# Side-chain changes in a minibinder against an HflD homolog

A surface that mixes positive charges with exposed hydrophobic side chains poses an awkward problem: a binder has to cover the nonpolar parts without cutting the charged groups off from water or a partner. The site studied here, on the high frequency lysogenization protein HflD homolog from Chromatiales, spreads this mixture over several helices and a strand.

Target sequence: MARNIDDHIIAMAGMTQAVQLIQTLAYEGRVADREALEASIGSLFAFDAPDTASIYGGLSGVRFGLKRLTELLAGNSRAPRDLELTRYVVTLFAVTKSFRNEPEMGDTLFRRLEELKPSYQEHGADAGLLSDLNNLYRETLSHLPQKFVINGEKHHLEEMQVSSSVRALLLAGVRATILFDQVGGRRWRLLFQRGKYVEGAQRLLRQA

The binder was a 74-residue miniprotein that met the target with two helices and a short C-terminal strand.

Starting sequence: DVMTEKEVLEYFLRERAKIAKRLGTDNSEEFFDALDDLYVDLEAKEYEDLKRAKKEEAEAAGEDVGAGIVDKEF

Backbone model:
């Protein structure tokens, strides 16, 4: 498998957009970017994609994540909300590590996603699909030892539509993290080769 | 605290021999996969420690952590 930096960046953009969408839902009760939501949820059903970008329906599907990723990598941001996103990404990696040790859970997720794929193809990420994905999350990833702890406004986090969207996006975030691993991405490369990743993210954003 | 790039490099260099010996590997991909897994474990532990310290600090001060802001487990 070709292990180029563009594939790493696309996967990182997928992780970034998932956690940013979650953060905006948690604090503001709204979807920050509908196209990004659709692309992230759609990635759950991309079993036979011919290349990495196709998992998200092309680079446009991760444009939102590419923009946020570029801002986070290029900046010296110590803003609390940016540090919070970093913590969510750390949790994605920890959960994904535990998930790799649960092959039966993986089989369950794959089978259930296959069953849900026609609904996604017909209606996109509508409330019904988000509710079904919420239930799938609660039957699977919620049982892993690491827990996602999401900060936000109590009123929004208690709202069923928000919590269902968050759980669906957590599934998509784990999907992006698995992709990052599959394409040869490594966290240490990001730390030591940050400039190369910034430059690559900017280039891909221009193409998105 | 999140480690700086320099601190990560120094940690990496200091632990490299111990990690390779513990894993019994001379395959660079396997070594870096193991290092990545170790790094993830350390970050997750750091995050949990920070979360616990922030909660204890707020309780000691008698403060409510952000009016209307809560943590929800998913």
């Amino acid at each position: 498998m070709a292990r180029n930096i563009d594939d790493h960046i696309i996967a990182m953009a997928g992780m970034t957009q998932a956690v940013q969408l979650i953060q905006t839902l948690a604090y503001e009760g709204r979807v920050a970017d509908r196209e990004a939501l659709e692309a992230s949820i759609g990635s759950l059903f991309a079993f036979d994609a011919p290349d990495t970008a196709s998992i998200y329906g092309g680079l446009s599907g991760v444009r939102f994540g590419l923009k946020r990723l570029t801002e986070l990598l290029a900046g010296n941001s110590r803003a609390p909300r940016d540090l919070e996103l970093t913590r969510y990404v750390v949790t994605l990696f920890a959960v994904t590590k535990s998930f790799r040790n649960e092959p039966e859970m993986g089989d369950t997720l794959f089978r259930r996603l296959e069953e849900l794929k026609p609904s996604y193809q017909e209606h996109g990420a509508d409330a019904g699909l988000l509710s079904d994905l919420n239930n799938l999350y609660r039957e699977t990833l919620s049982h892993l030892p690491q827990k996602f702890v999401i900060n936000g406004e109590k009123h929004h986090l208690e709202e069923m539509q928000v919590s269902s969207s968050v759980r669906a996006l957590l599934l998509a975030g784990v999907r992006a993290t698995i992709l990052f691993d599959q394409v040869g991405g490594r966290r240490w490369r990001l730390l030591f080769q940050r400039g190369k990743y910034v430059e690559g993210a900017q280039r891909l954003l221009r193409q998105a | 605290d999140v480690m700086t790039e320099k601190e990560v490099l120094e940690y990496f260099l200091r632990e490299r021999a111990k990690i390779a010996k513990r894993l019994g590997t001379d395959n660079s991909e396997e070594f870096f996969d193991a290092l990545d897994d170790l790094y993830v474990d350390l970050e997750a532990k750091e995050y949990e420690d920070l979360k616990r310290a922030k909660k204890e600090e707020a309780e000691a001060a008698g403060e409510d952590v952000g009016a209307g802001i809560v943590d929800k487990e998913f």

All structures and binding effects described here were predicted computationally, not measured in a laboratory. Each variant was made from, and compared with, the best design so far, called the parent. Mutations always refer to binder residues.

1. E48D, written here as E48->D, left computed binding about the same. The glutamate, in the second helix, had no steady partner, and the shorter aspartate only grazed the target's R87. Binder A17 gained a contact with target F192, without evident benefit. The starting design remained the parent.

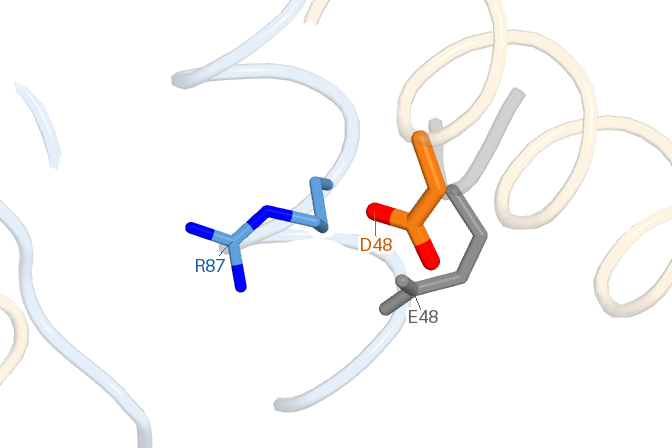
E48->D near target R87, with the old binder laid onto the new pose; close-ups show the old side chain in gray, the new one in orange and target residues in blue. Dashes in these pictures mark polar contacts in a single prediction; some don't hold up in repeat predictions, and the text doesn't count them.

2. F32->E, in the second helix, sent computed binding up by a large margin. The phenylalanine had rested against the target's W188. Glutamate kept that contact, added a hydrogen bond to W188, and lay along target R186, forming a salt bridge. An acid probably suited this spot because it could pair with the polar groups of both arginine and tryptophan. Elsewhere, binder F12 settled against target W188, L191 and F192, while binder D37 lost its packing with target K97. This variant became the parent.

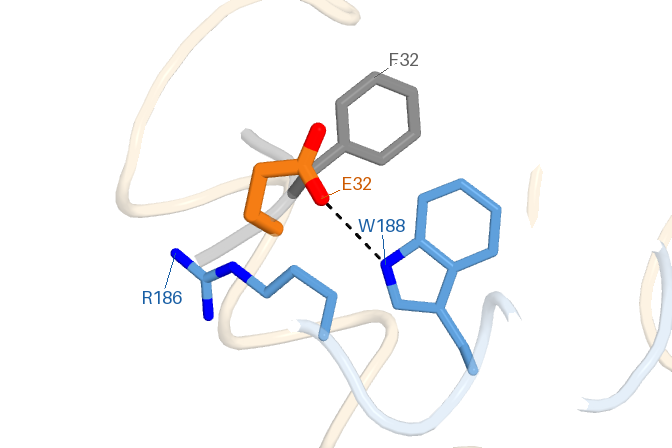
F32->E beside target R186 and W188.

3. The pair F12->I/D37->H was predicted to bind more weakly. In the first helix, F12 had spanned the target's W188, L191 and F192, whereas isoleucine reached only L191. In the second, histidine gave up the salt bridge from D37 to target K97, and binder D33 also lost its bridge to target R186. Either the reduced hydrophobic cover or the lost charge pairing could have been responsible, and neither mutation was kept.

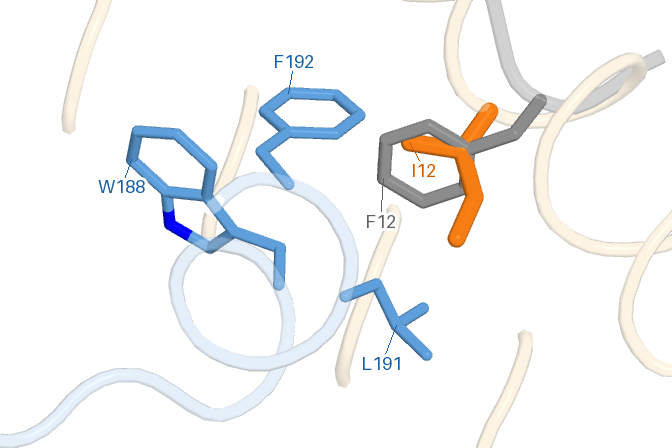
F12->I with target W188, L191 and F192.

4. F12->Y ranked worse and was dropped. Tyrosine touched the same target residues as phenylalanine: W188, L191 and F192. Binder D36 gained contacts with target R187 and the backbone of W188, while binder E43 lost its salt bridge to R187. The added hydroxyl may have been costly in a nonpolar patch, but the contacts did not settle the cause.

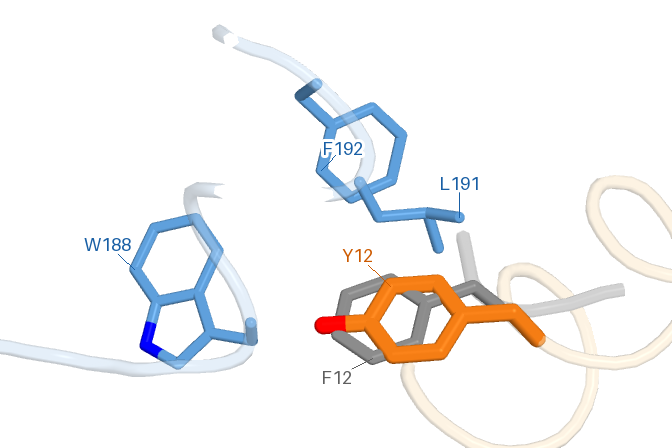
F12->Y with target W188, L191 and F192.

5. L9->K, in the first helix, was predicted to be helpful. Like leucine, lysine lay against the target's L191 and F192, which its long carbon chain can do while leaving the charged tip in water. Binder V8 gained a contact with L191, and binder D36 a hydrogen bond to the backbone of target W188. The benefit may therefore have come from a small adjustment in how the helices sat. K9 was carried forward.

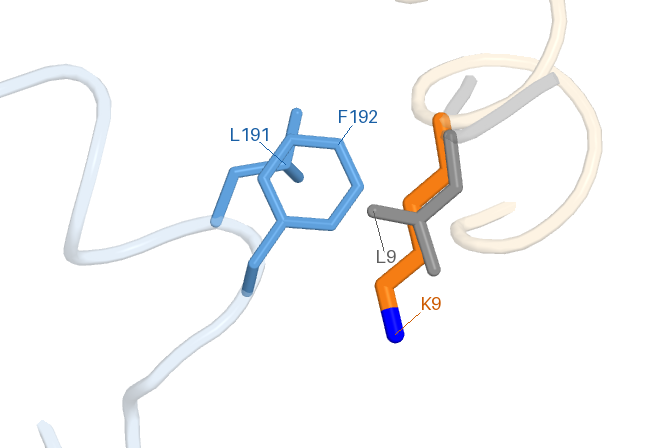
L9->K beside target L191 and F192.

6. With L50->F, in the second helix, the ranking was essentially unchanged. Leucine had touched the target's L83, and the larger ring reached target P80 as well, while binder V40 picked up target V90. The extra contact brought no predicted advantage, so the parent kept L50.

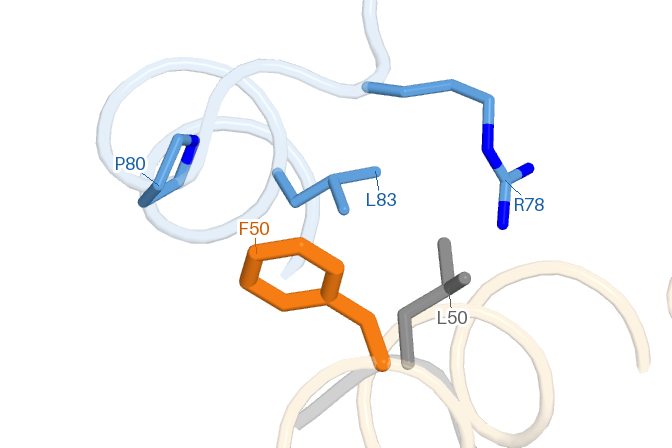
L50->F near target R78, P80 and L83.

7. D71->A, in the binder's strand, was predicted to be harmless. Aspartate had leaned on the target's V149 and hydrogen-bonded to its N151, whereas alanine only skimmed that stretch. Binder V70 also lost its backbone hydrogen bond to N151. These interactions apparently contributed little on balance, but with nothing gained, D71 stayed.

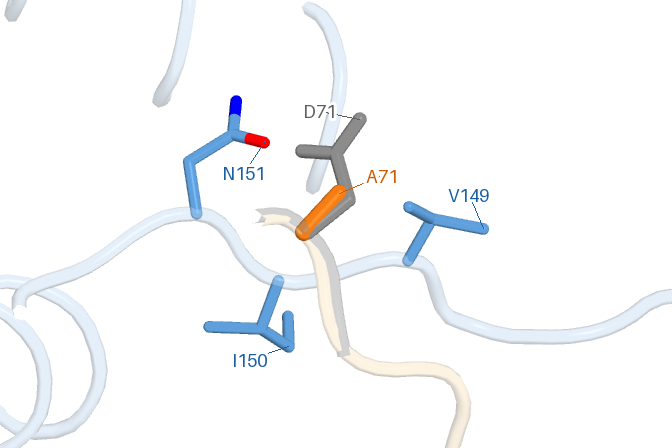
D71->A alongside target V149, I150 and N151.

8. F12->M ranked about level with the parent and was not adopted. Methionine held on to the target's F192 but let go of W188 and L191. Its flexible, nonpolar chain may have been an adequate substitute for the ring. Since tyrosine had kept all those partners and ranked worse, the extent of contact alone did not explain this position.

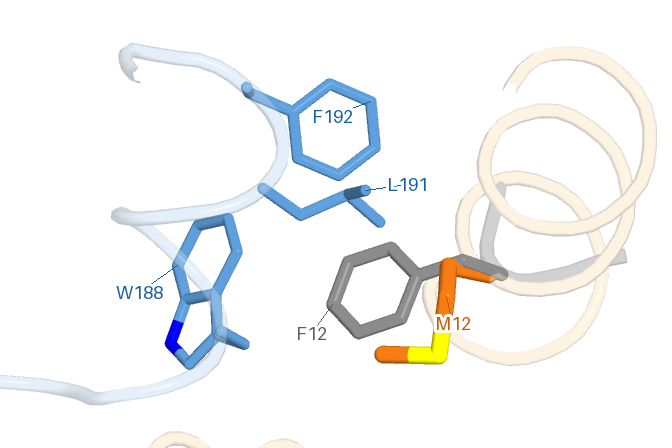
F12->M with target W188, L191 and F192.

9. E48->D, now on a parent carrying E32 and K9, was predicted to bind more tightly. Glutamate had only brushed the target's R87, but aspartate formed a salt bridge with it. Binder V2 and the backbone of M3 also engaged target R78, and binder V40 met target V90. The same mutation had been neutral in variant 1, so the intervening changes may have positioned the helix to suit the shorter acid. D48 joined the parent.

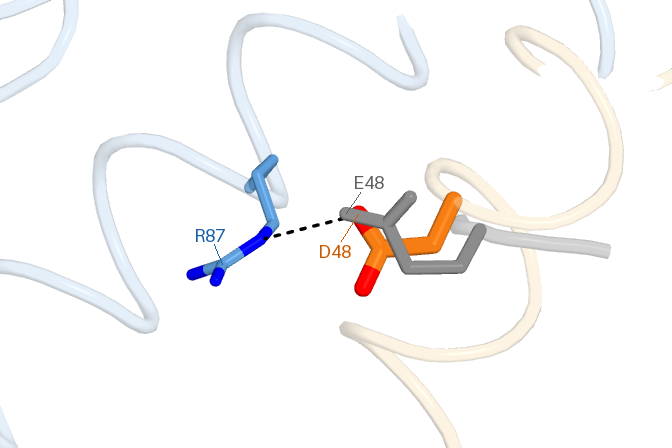
E48->D beside target R87.

10. Under K51->L, in the second helix, computed binding went down. Lysine had been at the edge of contact with the target's N151, and leucine found no lasting partner. Binder V2 and M3 lost their hold on target R78, and binder V40 lost contact with target R187. These indirect losses may have mattered more than the local change. The parent was retained.

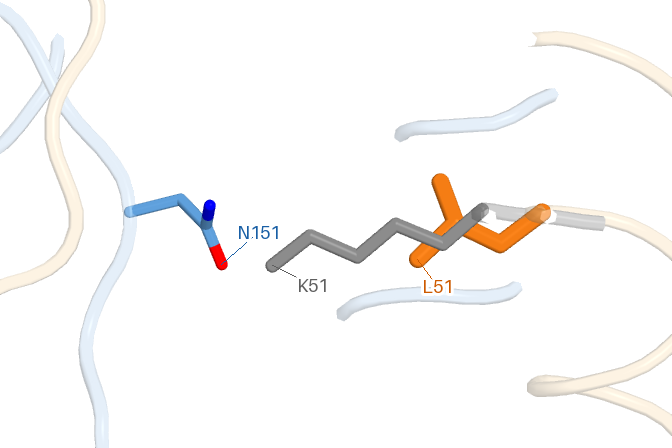
K51->L near target N151.

11. K9->M/F74->Y was predicted to be harmful. Methionine kept the contacts of K9 with the target's L191 and F192. At the binder's C-terminus, F74 had occupied a pocket lined by target I150, L157, S163, V166, R167 and L170. Tyrosine preserved the backbone hydrogen bonds there but traded packing with L157 for target Y137. Binder K72 gained a hydrogen bond to S163, while the binder's contacts with target R78 disappeared, as did that of V40 with target R187. A hydroxyl may have suited the largely nonpolar pocket poorly, though the two mutations were not separated. Both were discarded.

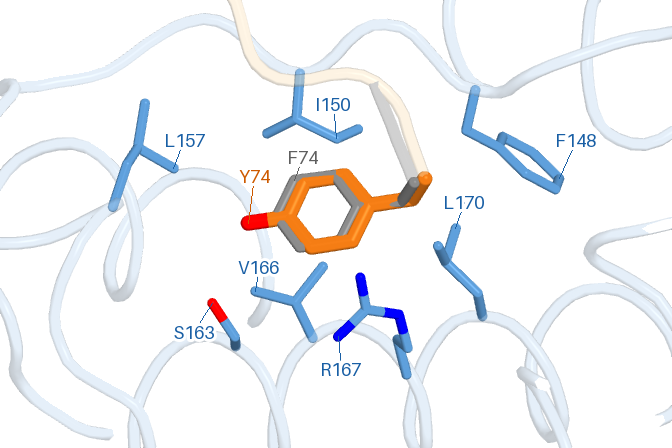
F74->Y among target F148, I150, L157, S163, V166, R167 and L170.

12. E32->W lowered computed binding. Tryptophan still lay against the target's R186 and W188, but the glutamate's hydrogen bond to W188 vanished, along with the bond from binder D36 to that residue's backbone. Together with variant 2, this suggested that position 32 benefited more from polar pairing than from aromatic bulk. E32 stayed.

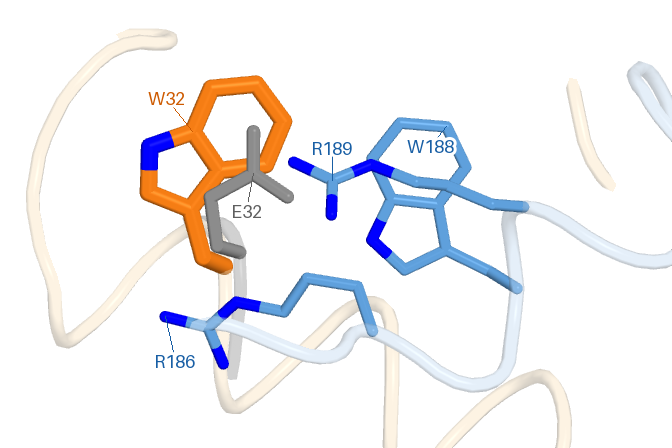
E32->W with target R186, W188 and R189.

13. The combination E43->M/K51->L, both in the second helix, ranked better. Methionine kept the contact with the target's V90 but gave up the glutamate's contact with T86 and salt bridge to R187. L51 now nestled among target P80, L83, E84 and R87. Binder D36 formed its own bridge to R187, and binder D37 and Y39 gained packing with target K97 and L190, respectively, although the links to target R78 and from binder V40 to V90 were lost. Because K51->L alone had ranked worse on this same parent, M43 may have let the helix settle so that leucine reached the target. E43->M was never tried alone, and the pair was carried forward together.

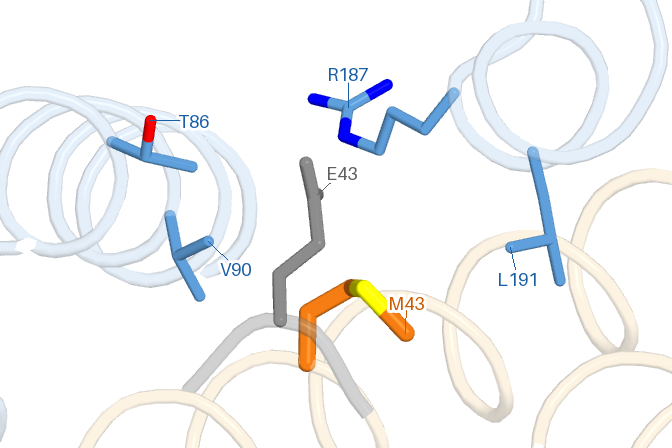
E43->M near target T86, V90, R187 and L191.

14. L35->F, in the second helix, gave a variant predicted to bind more weakly. Both side chains touched the target's W188, but with phenylalanine, binder V8 lost target L191 and binder Y39 lost target L190. The bulkier ring perhaps nudged its neighbors away from the hydrophobic patch. L35 was retained.

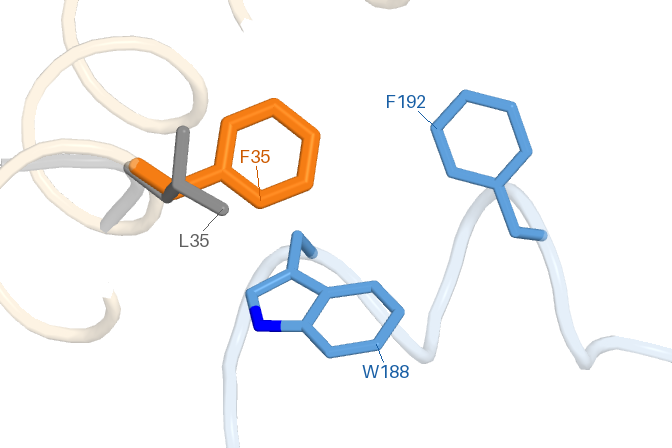
L35->F with target W188 and F192.

15. F74->H ranked worse than the parent. Histidine lost the pocket contacts and the backbone hydrogen bonds to the target's Y137 and F148, bonding to target S142 instead. Further along the strand, binder I69 came away from target Y27, G152 and E153. The smaller, more polar ring seemed unable to anchor the strand, and F74 stayed.

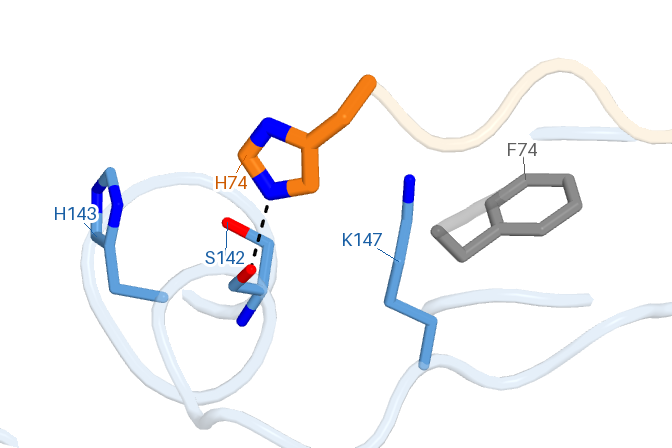
F74->H near target S142, H143 and K147, with the old binder laid onto the new pose.

16. A44->T/D71->E made no appreciable difference to computed binding. In the second helix, threonine pressed against the target's R87, which alanine had hardly reached, and binder Y39 gained target F93. In the strand, glutamate kept the contact with target V149, but the hydrogen bonds from binder positions 70 and 71 to target N151 were lost. As in variant 7, those bonds looked dispensable, though opposing effects could have cancelled. Neither mutation was adopted.

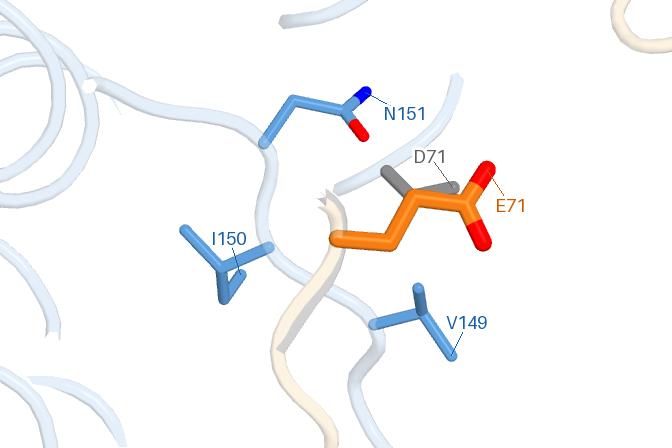
D71->E alongside target V149, I150 and N151.

17. I69->Q, in the strand, was predicted to be harmless. Glutamine covered the same target residues as isoleucine, Y27, G152 and E153, and added a hydrogen bond to E153. That bond may only have repaid the cost of taking the amide out of water. The parent was unchanged.

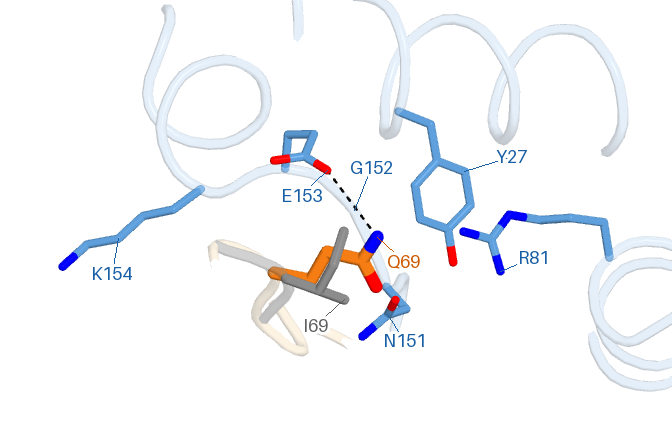
I69->Q with nearby target residues, including Y27, G152 and E153.

The best design overall was variant 13, which carried L9->K/F32->E/E43->M/E48->D/K51->L. It ranked far better than the start, and its interface was predicted with confidence.

Final sequence: DVMTEKEVKEYFLRERAKIAKRLGTDNSEEFEDALDDLYVDLMAKEYDDLLRAKKEEAEAAGEDVGAGIVDKEF

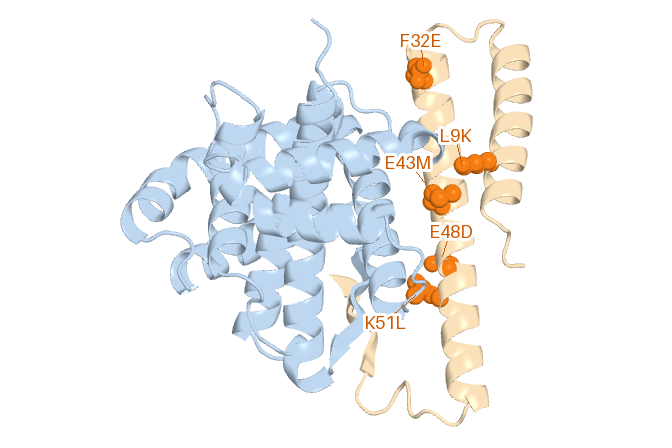
The final complex, with the target in pale blue, the binder in pale orange and the side chains that differ from the start as orange spheres.

For this target, the predictions favored acids placed against its basic side chains. The clearest case was glutamate at binder position 32, paired with target R186 and W188. In the final model, binder E29, D33 and D36 also bridged to R186, with D36 reaching target R187 as well, while binder D37 met target K97 and binder D48 met target R87.

They also favored nonpolar cover beside those charges. Phenylalanine at binder position 12, with methionine tolerated, faced the target's W188, L191 and F192 patch, supported by binder K9, L35 and Y39. Binder M43 and L51 were favored as a pair along the target stretch from P80 to V90. The binder's strand paired with the target's through backbone hydrogen bonds and appeared to rely on F74 as its anchor, while positions 69 and 71 accepted the substitutions tried.

The predictions argued against aromatic residues at binder position 32, phenylalanine at 35, tyrosine at 12, histidine at 74, and L51 without M43. F12->I/D37->H and K9->M/F74->Y were disfavored as pairs, with the share of each mutation unresolved.